# Nanobody design against an Actinomycetaceae histidine kinase

The target was a histidine kinase from Actinomycetaceae, possibly a single domain of it: MAWWTDPDNAATPPVTMDRVAAWLERIGWEYERRRGGDYDEIHTGAGRTQLLIEIPNPRLLSVRGRETYGTGHGPGAQERVAAAATQVNESCWVPSLFALPSQGDATTVATRALVNIEAGANDEQLHDYLGLMTTTTVERFKALRELLGIDDEEEAG

The starting nanobody, numbered sequentially along its chain: QVQLVESGGGLVQAGGSLRLSCAASGSIFDGYRMGWYRQAPGKQRDFLAVIGIFGNTKYADSVKGRFTISRDNAKNTAYLQMNSLKVEDTAVYYCAAIRLGPRKKTYWGQGTQVTVSS

Computed backbone of the complex, before any changes:
């Protein structure tokens, strides 16, 4: 009997934002949820890294990371940030960093991690998806900050 | 680093109104939950109002209907509109910026004095 026809295989229920929220609650992460748009959004974070978790359609679970750096970077900051992001990307698998166009004297760098969820996920699989996507995102920004000489000190207080 | 500066405090007659402002500097404002607290002499710091990243608000029962919190992310500023002020509202008012996630971090302003006279 082929393993995918075995009736004893564990069920993989649909991945929903309610289950994502329950996961965050279980691991003790504070978050905010926005309902009523085209789809629900969850905003949370880890240190300086802002995380936005979305299910924009039934096929995709998305974790977007974002950090913004102000005028403390001086002239040419956009180019230096983009170069540093490229350097981090060269040593990593996923997710990649990308610098957004400057907004005044601020530079934003973003990531996006995606997982196909059309087949659903049990709770262990969902934990692994979300854990990996959030952890690798935070690690990419930590590597970026190290190259840019940016301190993590705001967590110390 | 986030730094917060409150303004708009002062002396006001009972029944009057004040608008407090909290300007943030140093980092992105729209990623923070913003709150207002107050502390009267000899008392603990009391929660008044909070506005989330998506704009949802929550108020302490003692100020519901009289106080309104708002935010303007383009100006990196949060506001507390205080109407129908009472002598009991006399306190130092503090702005807070709150980062979410597994290690919540709260940044506090220096405070601004509000005194309500009868």
């Amino acid at each position: 009997m082929a393993w995918w026809t075995d009736p004893d295989n564990a069920a993989t229920p649909p991945v929903t934002m309610d289950r994502v929220a329950a996961w965050l609650e279980r691991i003790g992460w504070e978050y905010e949820r926005r309902r009523g748009g085209d789809y629900d959004e969850i905003h949370t974070g880890a240190g300086r890294t802002q995380l936005l978790i979305e299910i924009p359609n039934p096929r995709l679970l998305s974790v977007r990371g974002r950090e913004t750096y102000g005028t403390g970077h001086g002239p040419g900051a956009q180019e230096r940030v983009a170069a540093a992001a490229t350097q981090v990307n060269e040593s990593c698998w996923v997710p990649s960093l990308f610098a957004l166009p400057s907004q005044g004297d601020a530079t934003t760098v973003a990531t996006r991690a995606l997982v196909n969820i059309e087949a659903g996920a049990n709770d262990e699989q969902l934990h692994d998806y979300l854990g990996l996507m959030t952890t690798t995102t935070v690690e990419r920004f930590k590597a970026l900050r190290e190259l840019l000489g940016i301190d993590d000190e705001e967590e110390a207080g | 680093q986030v730094q917060l500066v409150e303004s708009g405090g002062g002396l006001v007659q009972a029944g009057g109104s004040l608008r407090l402002s909290c300007a943030a500097s140093g980092s992105i404002f729209d990623g923070y939950r913003m709150g207002w607290y107050r502390q009267a002499p000899g008392k603990q710091r009391d929660f008044l109002a909070v506005i989330g990243i998506f704009g949802n608000t929550k108020y302490a029962d003692s100020v519901k209907g009289r106080f309104t919190i708002s935010r303007d992310n383009a100006k990196n500023t949060a506001y507390l509109q205080m109407n129908s002020l009472k002598v009991e509202d006399t306190a130092v008012y503090y702005c807070a910026a709150i980062r979410l996630g597994p290690r919540k971090k709260t940044y506090w302003g220096q405070g601004t004095q509000v005194t309500v006279s009868s």

All structures and effects described here were predicted by computation, and none was measured in an experiment.

## The CDR1 and CDR3 loops

The first round combined S27Y in CDR1 with P102G in CDR3, and the pair ranked better than the start. S27 had made no lasting contact, whereas the tyrosine reached T68 on a target strand. P102 had rested against target W29, while glycine only brushed that area. The new ring contact was a plausible source of the gain, though the swaps were not separated here. Both were kept, and this design became the parent, the running best.

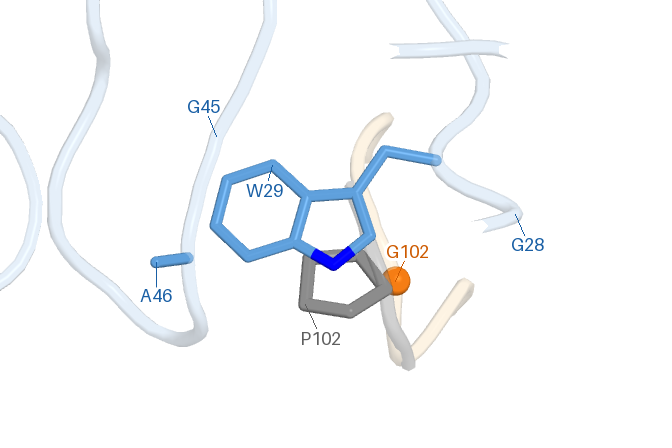
P102G beside target G28, W29 and G45, with the old side chain in gray, the new one in orange and target residues in blue. The close-ups each come from a single predicted structure, whose polar contacts are dashed; the discussion ignores those that don't recur across predictions.

R99G, in CDR3, left predicted affinity about the same. The arginine had lain against target G47 and formed a salt bridge with target E154, and glycine did neither. New contacts nearby may have compensated, as binder L100 met target T44 and binder R103 made a backbone hydrogen bond with target G47. The parent stayed.

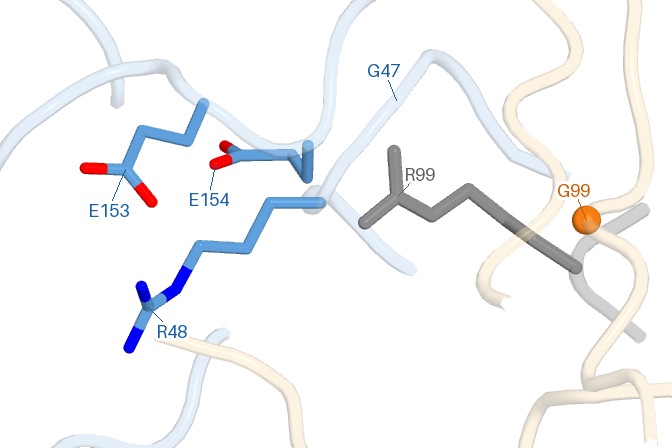
R99G with target G47, R48, E153 and E154.

Y27F and D30V, tried together in CDR1, were predicted to bind far more weakly. In the parent, Y27 touched target T68 and D30 formed a salt bridge with target R66. The swaps removed a hydroxyl and a negative charge, but the variant could not be placed reliably on the target, so neither could be singled out. Both were dropped.

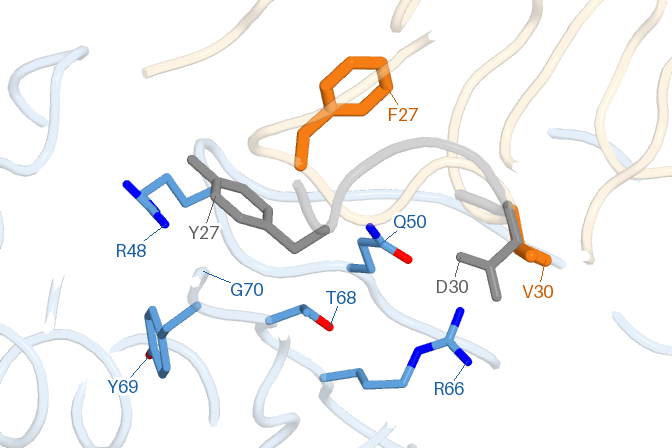
Y27F and D30V laid onto the parent's pose, near target Q50, R66 and T68.

The next round paired Y27T with G31L, also in CDR1, and ranked far worse. Threonine is much shorter than the tyrosine that reached target T68, and leucine added greasy bulk where G31 had grazed the polar target residues H43 and Q50. Either might have hurt, but no dependable complex emerged to show which. The parent was retained.

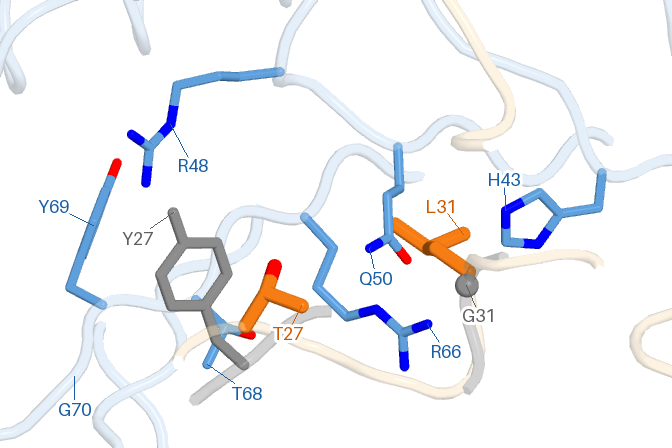
Y27T and G31L laid onto the parent's pose, near target H43, Q50 and T68.

With G101I and G102E in CDR3, predicted affinity decreased sharply, and the binding mode became uncertain. G101 had made a backbone hydrogen bond with target E30, and G102 had skimmed target G28, W29 and G45. Such a close approach may leave little room for a branched side chain, or the added charge may have been unwelcome near E30. Neither swap was kept.

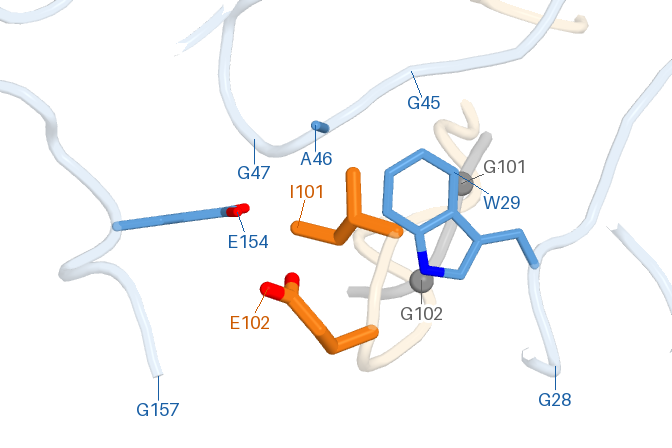
G101I and G102E laid onto the parent's pose, near target G28, W29 and G45.

D30S alone was predicted to weaken binding. The aspartate's salt bridge with target R66 disappeared, and the short, neutral serine found no regular partner. Binder R33 gained contact with target E32, and binder L100 with target T44, but these apparently did not cover the loss in this parent. D30 stayed.

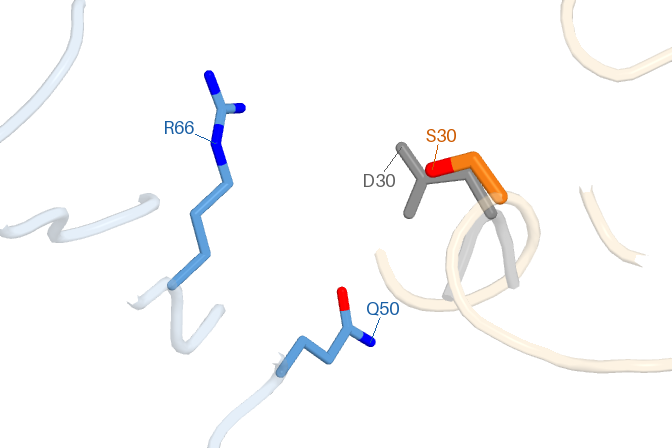
D30S with target Q50 and R66.

## The strands around target E32 and H43

For F54Y in CDR2, the predicted effect was positive. The phenylalanine had lain across target E32, R33, R34 and H43. Tyrosine preserved all of that, reached target E41 and formed a hydrogen bond with it, presumably through the hydroxyl. A ring with a polar tip seemed well suited to this charged strand surface. Binder R99 also gained a salt bridge with target E153, and the variant became the parent.

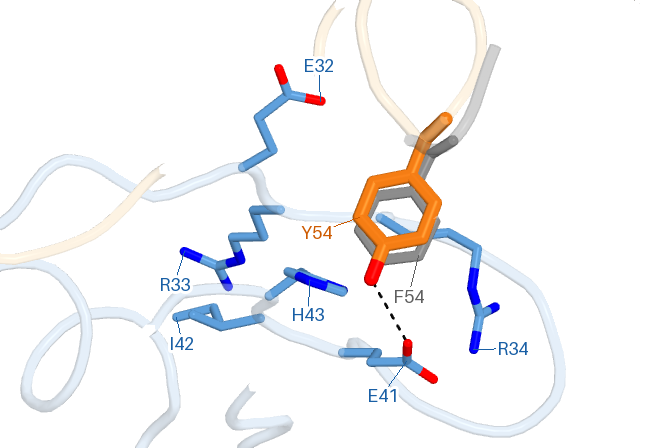
F54Y with target E32, R33, R34, E41 and H43.

L100M, in CDR3, ranked worse. Methionine kept the leucine's contacts with target Y31 and E32 and added E30, while binder G102 gained a backbone hydrogen bond with target G45. Over in CDR1, however, Y27 lost its hold on target T68, G70 and A106. The longer side chain may have shifted the whole nanobody, trading a local gain for a distant loss. Leucine was retained.

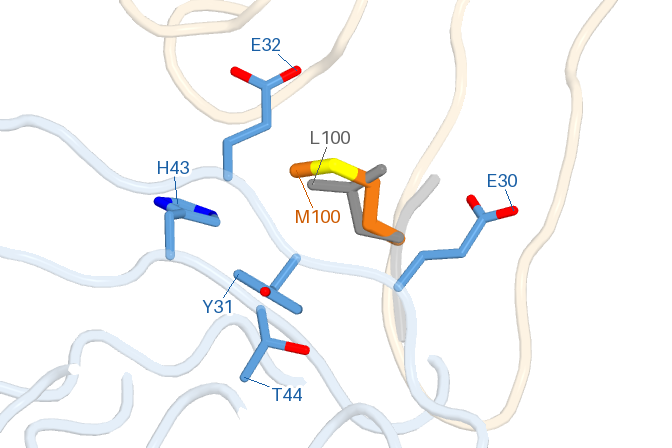
L100M with target E30, Y31 and E32.

The CDR2 swap I53F was predicted to bind more weakly. Isoleucine had sat against target E32 and H43, with its backbone hydrogen-bonded to E32. Phenylalanine kept only the H43 contact, although binder L100 picked up target T44. The larger ring probably held the loop away from E32, and it was not adopted.

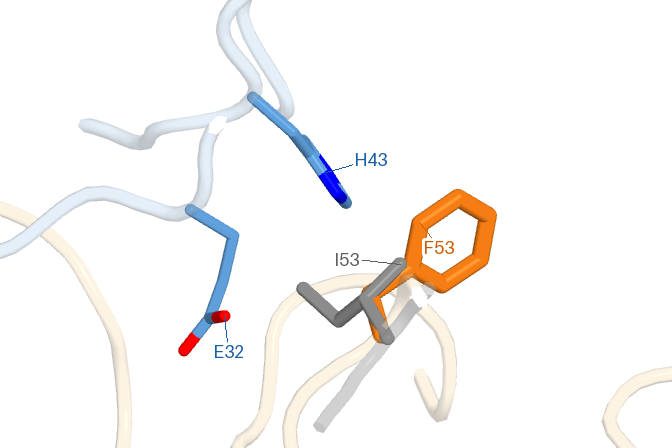
I53F with target E32 and H43.

I53P, at the same position, ranked far worse and gave no trustworthy placement. Proline has no backbone NH to donate to target E32, and it restricts the shape of the loop. Together with the phenylalanine result, this suggested that the backbone hydrogen bond mattered and needed a compatible side chain. I53 remained.

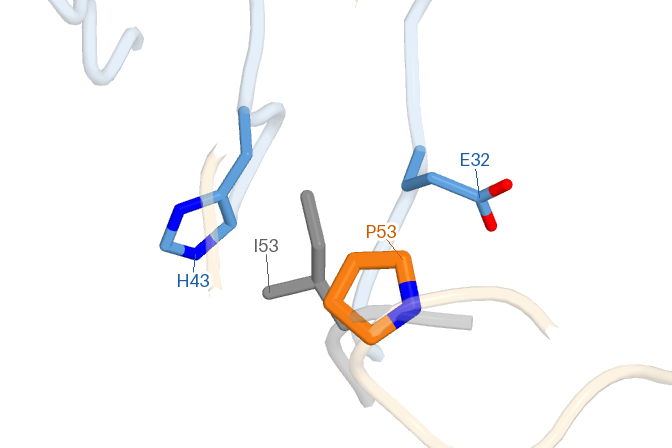
I53P laid onto the parent's pose, with target E32 and H43.

## Around the target's G47 and R48 loop

R99E reversed a charge in CDR3, and predicted affinity increased. The arginine had touched target G47, hydrogen-bonded to its backbone and paired with target E153, whereas glutamate only grazed G47. Those local changes did not explain the gain. Elsewhere, binder R33 formed a hydrogen bond to the backbone of target Y31, and binder L100 and the G101 backbone engaged target T44, so CDR3 may have settled better. E99 entered the parent.

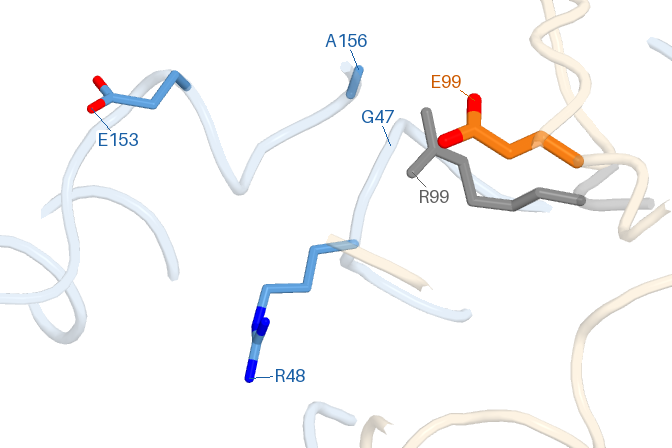
R99E with target G47, R48 and E153.

D30G in CDR1 ranked about level with the parent. By now the aspartate made only glancing contact with target H43 and R66, and glycine was similarly loose near target H43 and Q50. Unlike in the serine round, there was no firm salt bridge to lose, which may explain the different outcome. D30 was kept.

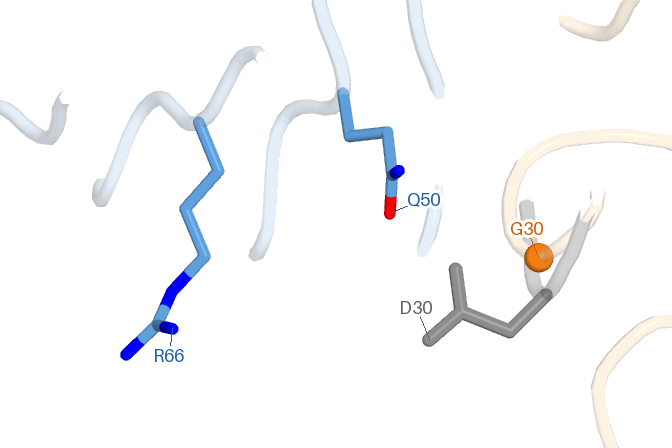
D30G with target Q50 and R66.

Also in CDR1, I28E was predicted to strengthen binding. Isoleucine had only just reached target R48, while glutamate lay along it and formed a salt bridge. A polar side chain seemed a better match for this charged loop residue than a hydrophobic one. The swap was carried forward.

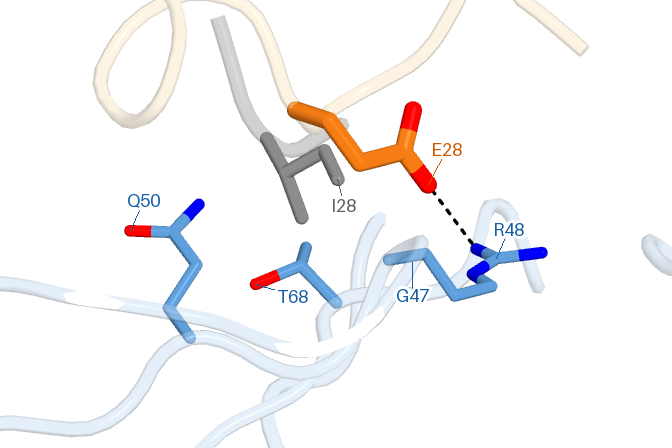
I28E with target G47, R48, Q50 and T68.

G102P restored the starting residue in CDR3, with essentially no predicted effect. Proline regained its contact with target W29, where glycine had only brushed past. This suggested that S27Y had supplied the first round's gain, although the parent had changed since then. G102 stayed.

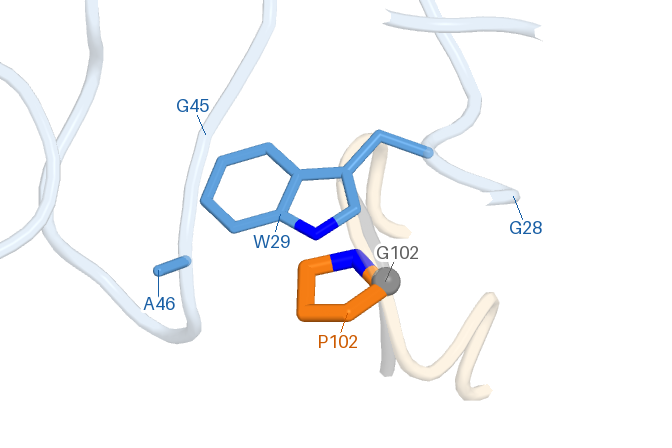
G102P with target G28, W29 and G45.

The CDR1 pair E28Q and G31R was predicted to bind more tightly. Glutamine gave up the salt bridge with target R48, but hydrogen-bonded to the backbones of target R48 and T68 and lay against target E67 and T68. Where G31 had skimmed target H43 and Q50, arginine stretched along target R48 and Q50 and bonded to the backbone of target G47.

Further out, binder Y27 reached target D105, while binder Q1 and R103 engaged target E153. The wider polar network probably outweighed the lost salt bridge, though neither swap could be credited alone. Both joined the parent.

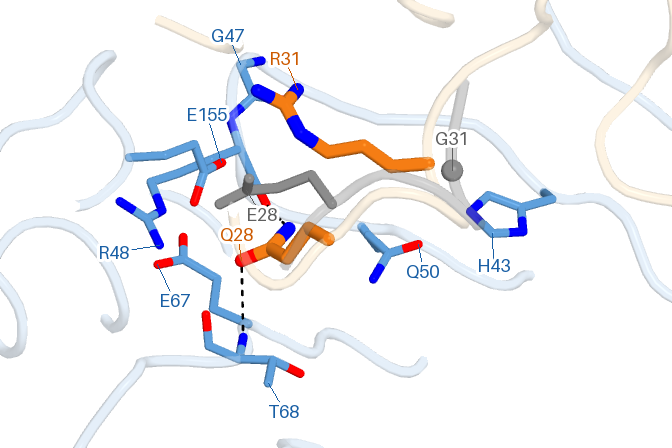
E28Q and G31R with target G47, R48, Q50, E67 and T68.

## The flanks near target T68 and E153

Y27T in CDR1, combined with G52I in CDR2, was predicted to weaken binding greatly and left the pose unresolved. Y27 had by then spread over target T68, Y69, G70, D105 and A106, with a hydrogen bond to D105, a span threonine could hardly cover. G52 had lain just within reach of target E32, where isoleucine might have crowded the neighboring binder I53. With either explanation possible, both swaps were dropped.

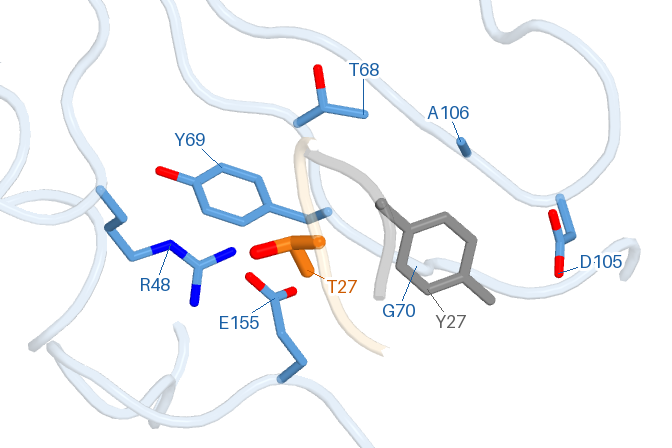
Y27T laid onto the parent's pose, with target T68, Y69, G70, D105 and A106.

For E99K in CDR3, the predicted effect was negative. The glutamate had sat near the like charge of target E153, yet lysine formed no salt bridge there and only brushed target E30 and G47. Binder R31, L100 and G102 gained contacts with target G45, Y31 and E30, respectively. Meanwhile, binder Q1 lost its backbone hydrogen bond with target E153, and binder Q28 lost its packing against target E67 and T68. Position 99 seemed to act through the seating of the loops more than through charge pairing, and E99 was retained.

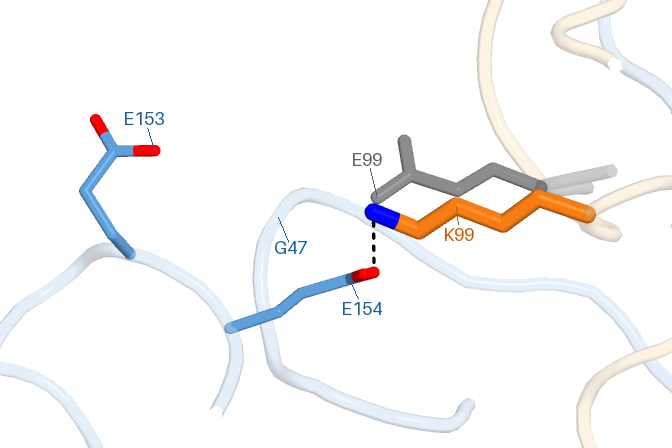
E99K with target G47, E153 and E154.

## What the target wants from a binder

The best design overall came from the E28Q and G31R round. It carried S27Y, I28Q, G31R, F54Y, R99E and P102G, ranked far better than the start and had a confidently predicted interface.

Its sequence was: QVQLVESGGGLVQAGGSLRLSCAASGYQFDRYRMGWYRQAPGKQRDFLAVIGIYGNTKYADSVKGRFTISRDNAKNTAYLQMNSLKVEDTAVYYCAAIELGGRKKTYWGQGTQVTVSS

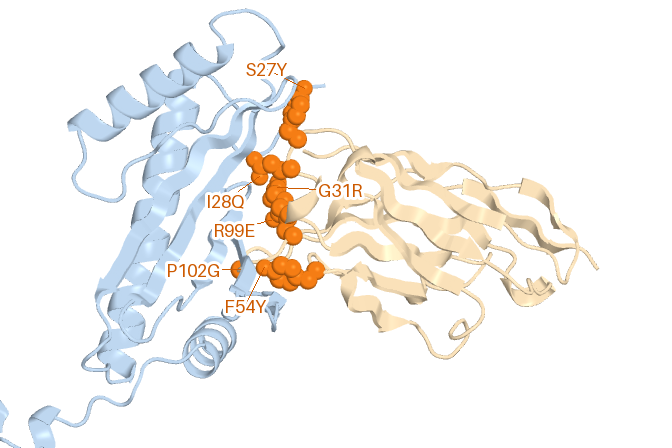
The final complex, with the target in pale blue, the binder in pale orange and side chains that differ from the start as orange spheres.

The predictions favored tyrosines at binder positions 27 and 54, each combining a broad ring contact with a hydrogen bond, to target D105 and E41 respectively. Every variant that replaced Y27 ranked far worse, though always alongside another swap. Around target G47, R48 and Q50, long polar side chains were preferred, with Q28 and R31 the best combination tried. Binder D30 seemed valuable when it could pair with target R66.

Against target E32 and H43, the predictions favored isoleucine at binder position 53, with its backbone free to hydrogen-bond, and leucine at 100. Binder R33, never varied, formed salt bridges with target E30 and E32, while binder G101 lay backbone to backbone with target E30. Position 102 accepted glycine or proline, and position 99 did best with glutamate despite the acidic target residues nearby.

The predictions argued against phenylalanine or proline at binder position 53, methionine at 100 and a positive charge at 99. Replacing glycine 31, 52 or 101 with a branched hydrophobic residue also looked risky, although each was tried only as part of a pair.